# A nanobody against ribosome-binding factor A

A lone phenylalanine, in a loop leading into a strand, is the only aromatic residue at this site on bacterial ribosome-binding factor A. Around it lie helices bearing leucines and charged side chains.

Target sequence: MRQRQERLSALIREEISEILLRRVKDPRISSFLVITEVKMSKDLRYAHIYVSVYGSEEEKKQTMQGLESAKGFIRSELGKDLRIRFVPEIFFELDDSLEKGDRILRKLKELGLEDEQDSE

Starting nanobody: QGQLVESGGGLVQPGGSLRLSCADAGSNFSRALLGWYRQAPGKERELVARIISGSDIYYADFVKGRFTISRDNAKSTLYLQMNSLKPEDTAMYYCAKIVPVGLNLAVIYWGQGTRVTVSA

This is the structural model for those sequences.
């Protein structure tokens, strides 16, 4: 039971990343975003997707509204990619726990900018 | 795909030392933000140390002077040398690899953890 939850959580984490990166176009989802964890319910009916968002409280609010608006599309795409009979309902949850003690999100954004400069 | 395996935990007396290792079978190790987090029973997961490069290192205030984080990119391995261990260091220790996957998106990969117990 626990092994099935963990395997499905890992698959969903990878597929949600791909869907968010390439298929979701909502302009409210423009802030830097980190997927920190995917937790499945024991009955495998619900997936809670934890995200950290770089930005002001208003930017975080806009991002979470965009994710909420896109969640039906995201669930549909997830079902197609995983080819599973019972696609879990998904919930996006804001996760601020990563930033305690350090400015990790700012550092990650700076790292991404450095990679872009190297690519030129 | 992040496949992180921690090792080196165990039972040790106060004042003792342990060296934690985290081997990464995945990709993007050399450009990732790497860190050690810990979680004691009933407490939130907290940052212990993180490293971006050999000189961009952060330690939590409780760690200063006792632990040393390092990385070996050739072996795709993250280390935590833990000296002068105290009972309050007792926790499950997790490695984290945080990988930018696009302009505005990153994903965290977590290891399964290694237990450190410091008992009088």
């Amino acid at each position: 039971m626990r092994q099935r939850q963990e395997r499905l959580s890992a698959l969903i984490r990878e597929e949600i990343s791909e869907i968010l990166l390439r298929r979701v176009k909502d302009p409210r989802i423009s802030s830097f975003l980190v997927i920190t964890e995917v937790k499945m319910s024991k009955d495998l009916r619900y997936a809670h997707i934890y995200v950290s968002v770089y930005g002001s409280e208003e930017e975080k609010k806009q991002t979470m509204q965009g994710l909420e608006s896109a969640k039906g599309f995201i669930r549909s795409e997830l079902g197609k990619d995983l080819r599973i009979r019972f696609v879990p309902e998904i919930f996006f949850e804001l996760d601020d726990s990563l930033e305690k003690g350090d400015r990790i999100l700012r550092k990650l954004k700076e790292l991404g900018l450095e990679d872009e400069q190297d690519s030129e | 795909q992040g496949q992180l395996v921690e090792s080196g935990g165990g039972l040790v007396q106060p004042g003792g030392s342990l060296r934690l290792s985290c081997a990464d079978a995945g990709s993007n190790f050399s450009r990732a933000l790497l860190g050690w987090y810990r979680q004691a029973p009933g407490k939130e997961r907290e940052l212990v140390a993180r490293i971006i490069s050999g000189s961009d290192i952060y330690y939590a205030d409780f760690v200063k002077g006792r632990f040393t984080i390092s990385r070996d990119n050739a072996k795709s391995t993250l280390y935590l040398q833990m000296n002068s261990l105290k009972p309050e260091d007792t926790a499950m220790y997790y490695c984290a690899k945080i990988v930018p996957v696009g302009l505005n998106l990153a994903v965290i990969y977590w290891g399964q953890g290694t237990r450190v117990t410091v008992s009088a």

All structures and binding outcomes here are predictions, with no experiment behind them. Numbering is sequential along each chain, not by an antibody scheme.

In the starting model, the binder's CDR3 lies beside that phenylalanine, target F32, and forms backbone hydrogen bonds with target L33 and I35. CDR1 and CDR2 meet the target's C-terminal helical region. Each trial makes one substitution in the running best, initially this design.

## CDR3 along the strand and neighbouring helix

Q: Binder A106 rests against target F32 and V34 and pairs its backbone with target L33 and I35. Is A106I predicted to harm binding?

A: Yes, severely. The variant has no reliable bound arrangement. Isoleucine branches right next to the backbone, so it may crowd the closely paired strands.

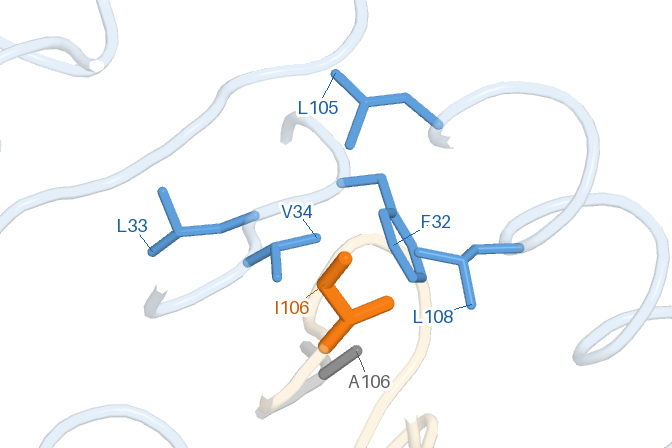
A106I is overlaid on the earlier pose, with the old side chain gray, the new one orange, and target residues including F32, L33 and V34 blue. Throughout, dashed lines are the polar contacts of just the one model drawn; some don't hold up in repeat predictions, and the text doesn't count them.

Q: Binder V101 only grazes target L21. With V101W, would the modelled complex be more or less stable?

A: About equally stable, so valine stays. Tryptophan reaches target S17 and E18, but binder L105 loses target L21 and binder I108 loses target L98. The gains and losses may cancel.

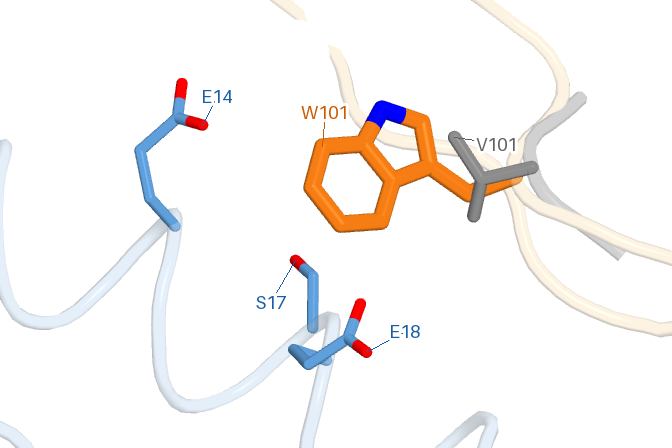
V101W is shown with target E14, S17 and E18.

Q: Does V101L, replacing the same valine near target L21, compromise predicted binding?

A: No, it improves it, and V101L joins the running best. Leucine only brushes target S17 and L21, while binder L103 gains contact with target L113. The benefit may come indirectly, from how the loop settles.

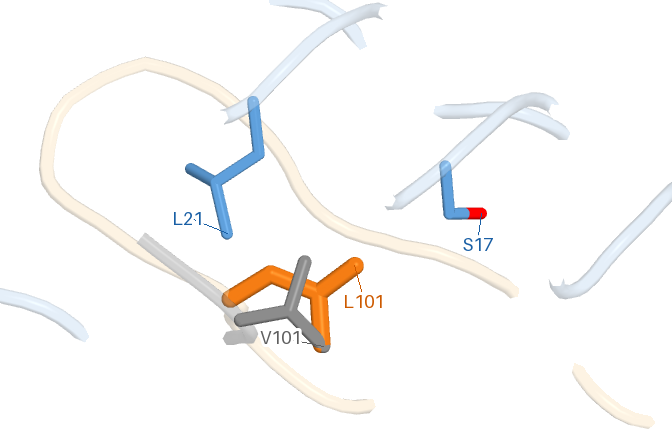
V101L is shown with target S17 and L21.

Q: Binder L105 nestles among target S17, L21, L33 and I35. Does L105F leave predicted binding better or worse?

A: Worse. Phenylalanine keeps those partners and adds target L20, but binder V107 loses target I35 and binder Y109 loses its packing against target E14. Binder R50 also nears the like-charged target K107. The larger ring probably fits at its neighbours' expense.

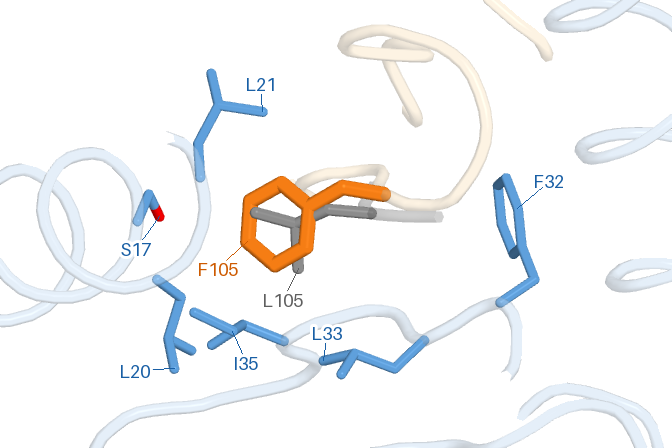
L105F appears among target S17, L20, L21, L33 and I35.

Q: Is L105S, in that same largely hydrophobic pocket, expected to harm binding?

A: Yes, greatly. No dependable pose emerges. A small polar serine presumably leaves empty the space that leucine fills.

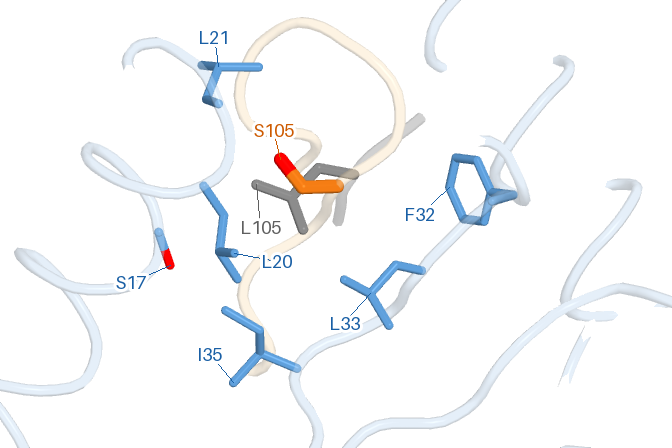
L105S is overlaid on the earlier pose near target S17, L21, L33 and I35.

## CDR2 at the C-terminal helix

Q: Binder D56 forms a salt bridge with target K107. With D56S, would the modelled complex be more or less stable?

A: Much less stable. Serine finds no lasting partner and the binder shifts, parting binder I52 from target K107 and binder L103 from target E116. The charge pair seems to help position this side of the interface.

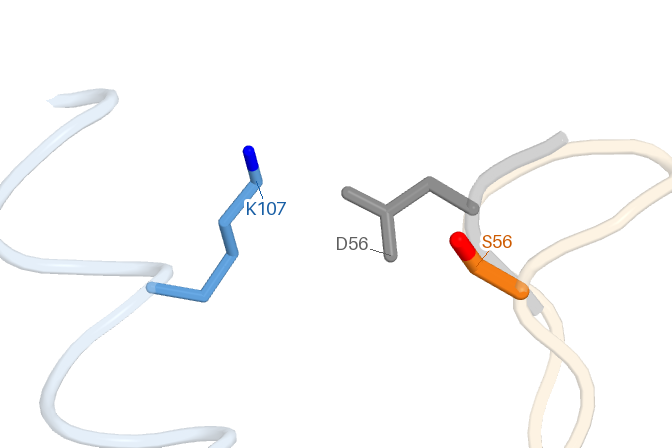
D56S is shown with target K107.

## The paired strands

Q: Binder I108 touches target V34, T36 and L98, and its backbone bonds to target I35. Does I108M compromise predicted binding?

A: No, it is an improvement, carried forward with V101L. Methionine retains the backbone bond and the contacts with target T36 and L98, but not V34. Its flexible, unbranched chain may fit more easily, though the contacts alone do not explain the gain.

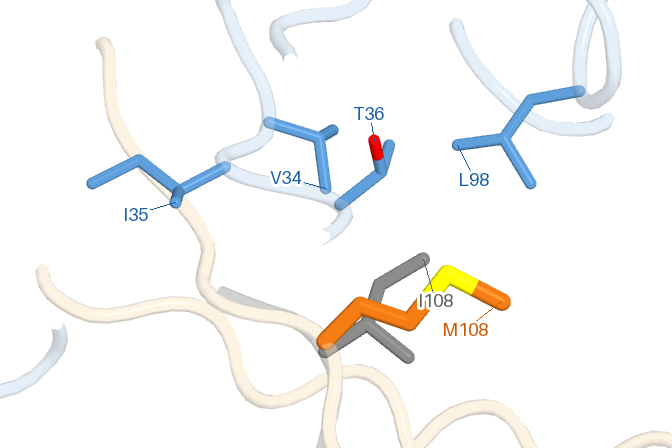
I108M appears beside target V34, I35, T36 and L98.

Q: Binder A106 still lies against target F32 and V34. Does A106L leave predicted binding better or worse?

A: Worse. Leucine preserves those contacts and the backbone pairing, and even reaches target L108 and L113. Since both leucine and isoleucine lose to alanine, bulk here probably causes strain that extra contact cannot repay.

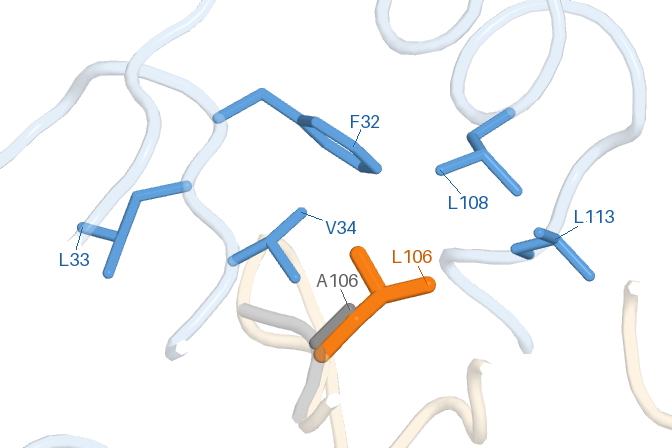
A106L appears among target F32, L33, V34, L108 and L113.

## The CDR2 edge

Q: Binder Y58 leans on target G101. Is Y58S predicted to harm binding?

A: No, it looks neutral, and tyrosine stays. Serine makes no consistent target contact, which suggests that the ring contributes little.

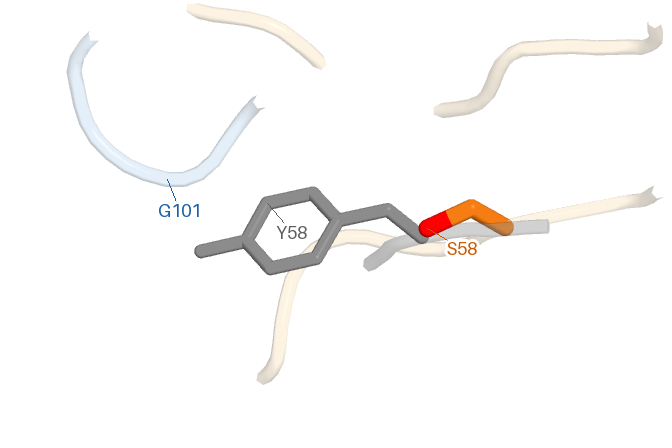
Y58S is shown with target G101.

Q: If Y58K replaced that tyrosine beside target G101, would the modelled complex be more or less stable?

A: About equally stable, leaving the running best unchanged. Lysine only skims target G101 and D102, forming no salt bridge despite the nearby acid.

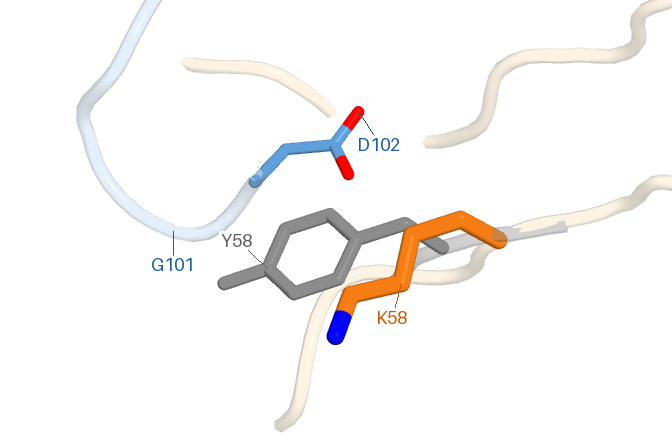
Y58K is shown with target G101 and D102.

## CDR3 between the strand and the C-terminal region

Q: Binder M108 lies against target T36 and L98, with a backbone bond to target I35. Does M108L compromise predicted binding?

A: Yes, badly. The binder can no longer be placed with confidence. Methionine and isoleucine both support a bound pose, so shape seems to matter beyond hydrophobicity, and leucine's forked end may fit poorly.

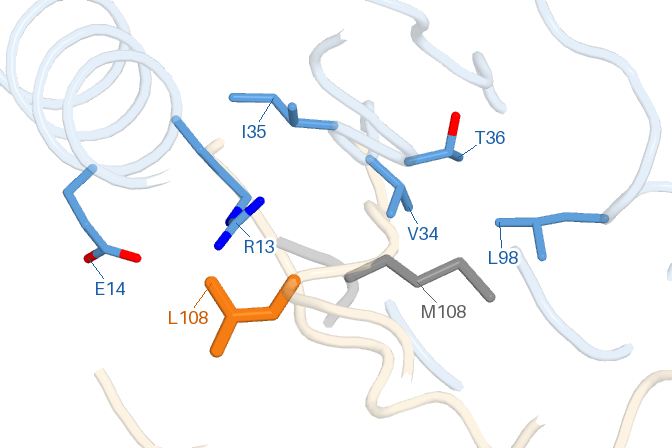
M108L is overlaid on the earlier pose near target V34, I35, T36 and L98.

Q: Binder L103 contacts target L113. Does L103S leave predicted binding better or worse?

A: Better, so it joins V101L and I108M in the running best. Serine still touches target L113 and adds side-chain and backbone hydrogen bonds to target E116, although binder L33 loses target I104. A small hydroxyl group plausibly suits this boundary between hydrophobic and acidic surface.

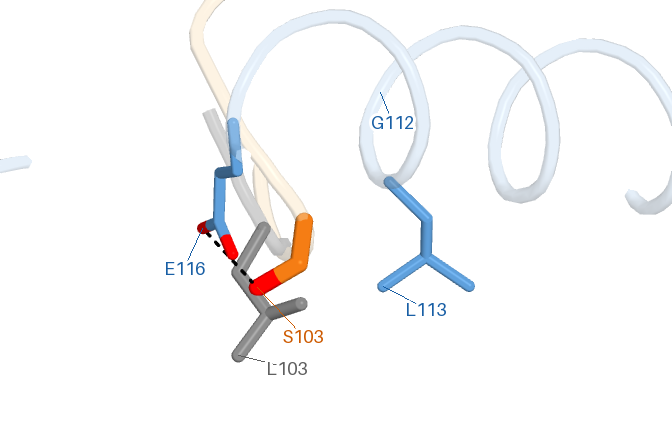
L103S appears beside target G112, L113 and E116.

Q: Binder S103 now touches target L113 and bonds to target E116. Is S103I expected to harm binding?

A: Yes. Isoleucine keeps target L113, and binder L33 regains target I104, but the hydrogen bonds disappear. This reversal supports the idea that the polar bonds are worth more here than hydrophobic bulk.

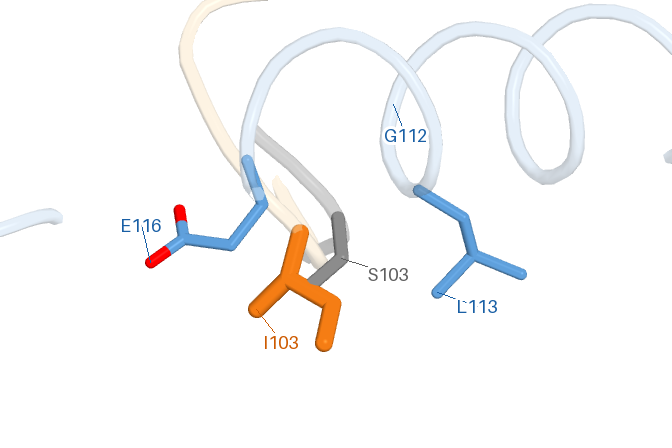
S103I appears beside target G112, L113 and E116.

Q: Binder I98 sits against target L108. With I98V, would the modelled complex be more or less stable?

A: About equally stable, and isoleucine stays. Valine reaches the same target leucine, so the extra carbon appears dispensable.

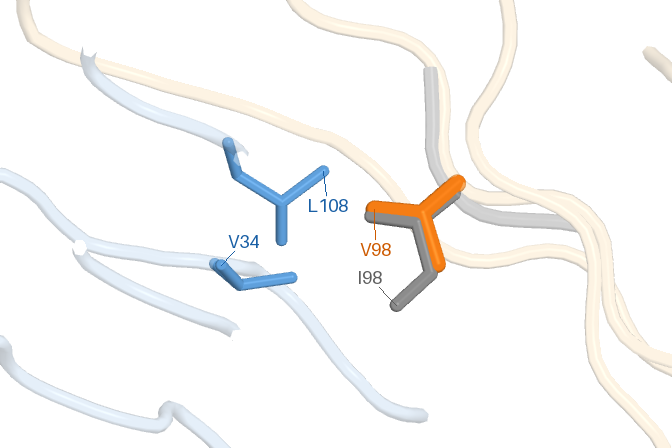
I98V is shown with target V34 and L108.

## CDR2 and central CDR3

Q: In the running best, binder Y58 now has no persistent target contact. Does Y58W compromise predicted binding?

A: No, it roughly matches the running best and is not adopted. Tryptophan lies against target G101 and D102 and hydrogen-bonds to the backbone of that glycine. With serine and lysine also neutral, this position seems peripheral.

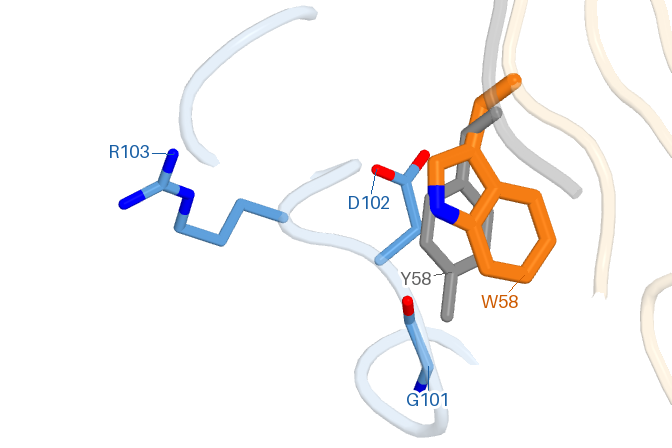
Y58W is shown with target G101, D102 and R103.

Q: Binder L105 remains among target S17, L21, L33 and I35. With I108M and L103S now present, does L105S leave predicted binding better or worse?

A: Far worse. Serine holds on to only target L33. Gains elsewhere apparently cannot make up for an underfilled pocket.

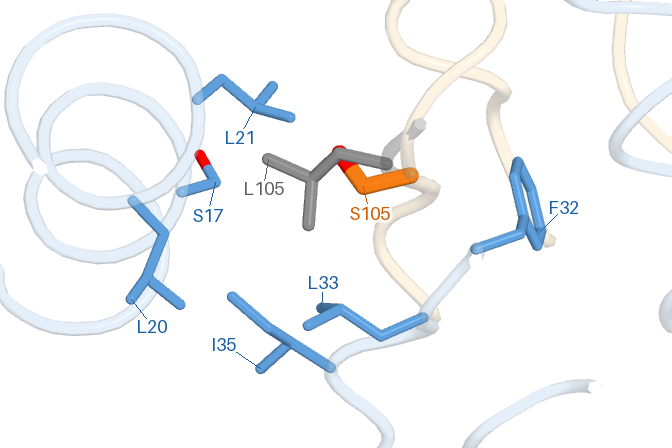
L105S appears among target S17, L21, L33 and I35.

Q: Binder R50 makes only glancing contact with target I104. Is R50F predicted to harm binding?

A: Yes, severely. Phenylalanine scarcely reaches target L105 and L108, and the pose changes. Binder I52 and P100 lose target L111, and binder S103 loses target L113. Arginine's own contact does not explain so large an effect, though it may support the surrounding loops.

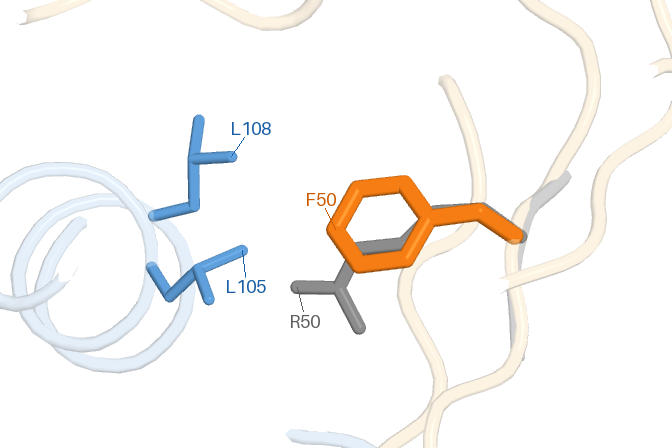
R50F is shown near target L105 and L108, with the old binder overlaid on the new pose.

Q: Binder N104 pairs its backbone with target L33. With N104R, would the modelled complex be more or less stable?

A: About equally stable, so asparagine stays. Arginine keeps the pairing and adds a hydrogen bond to the backbone of target L21. The main chain probably does most of the work at this position.

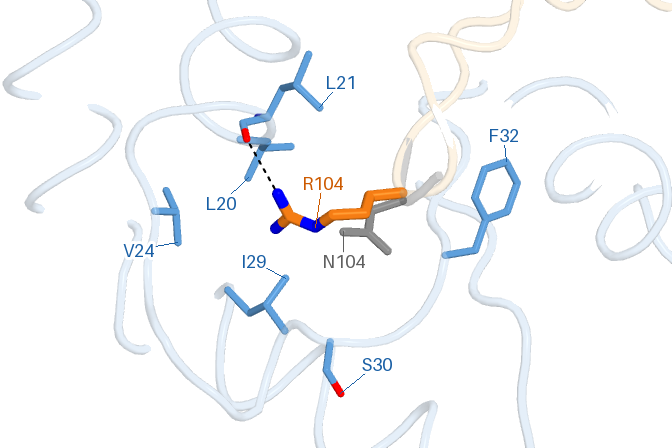
N104R appears among target L20, L21, S30 and F32.

## The whole interface

The best design overall carries V101L, L103S and I108M. Its interface is modelled with confidence, and its predicted binding is far better than that of the starting nanobody.

Final sequence: QGQLVESGGGLVQPGGSLRLSCADAGSNFSRALLGWYRQAPGKERELVARIISGSDIYYADFVKGRFTISRDNAKSTLYLQMNSLKPEDTAMYYCAKIVPLGSNLAVMYWGQGTRVTVSA

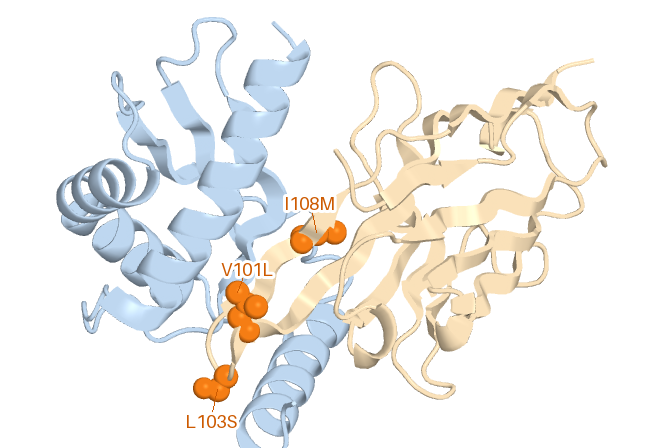
The final complex has the target in pale blue and the binder in pale orange, with the V101L, L103S and I108M side chains as orange spheres.

The predictions favor a CDR3 whose backbone, at binder positions 104, 106 and 108, pairs with target L33 and I35. Along this stretch they prefer leucine at 105 to fill the pocket between helix and strand, a small alanine at 106 against target F32 and V34, and methionine at 108 against target T36 and L98. Nearby, leucine does best among the residues tried at binder position 101.

Toward the target's C-terminus, they favor polar partners for its charges: binder D56 for target K107, and binder S103 for target E116. They also favor keeping binder R50, despite its slight direct contact. Binder positions 58, 98 and 104 tolerate the substitutions tried without a clear gain.

The changes to avoid in the binder, by these predictions, are serine or phenylalanine at 105, added bulk at 106, leucine at 108, a large hydrophobic residue at 103, phenylalanine at 50 and loss of the acid at 56. Additional contacts alone do not ensure better predicted binding, and a side chain that suits its spot without disturbing its neighbours appears to count for more.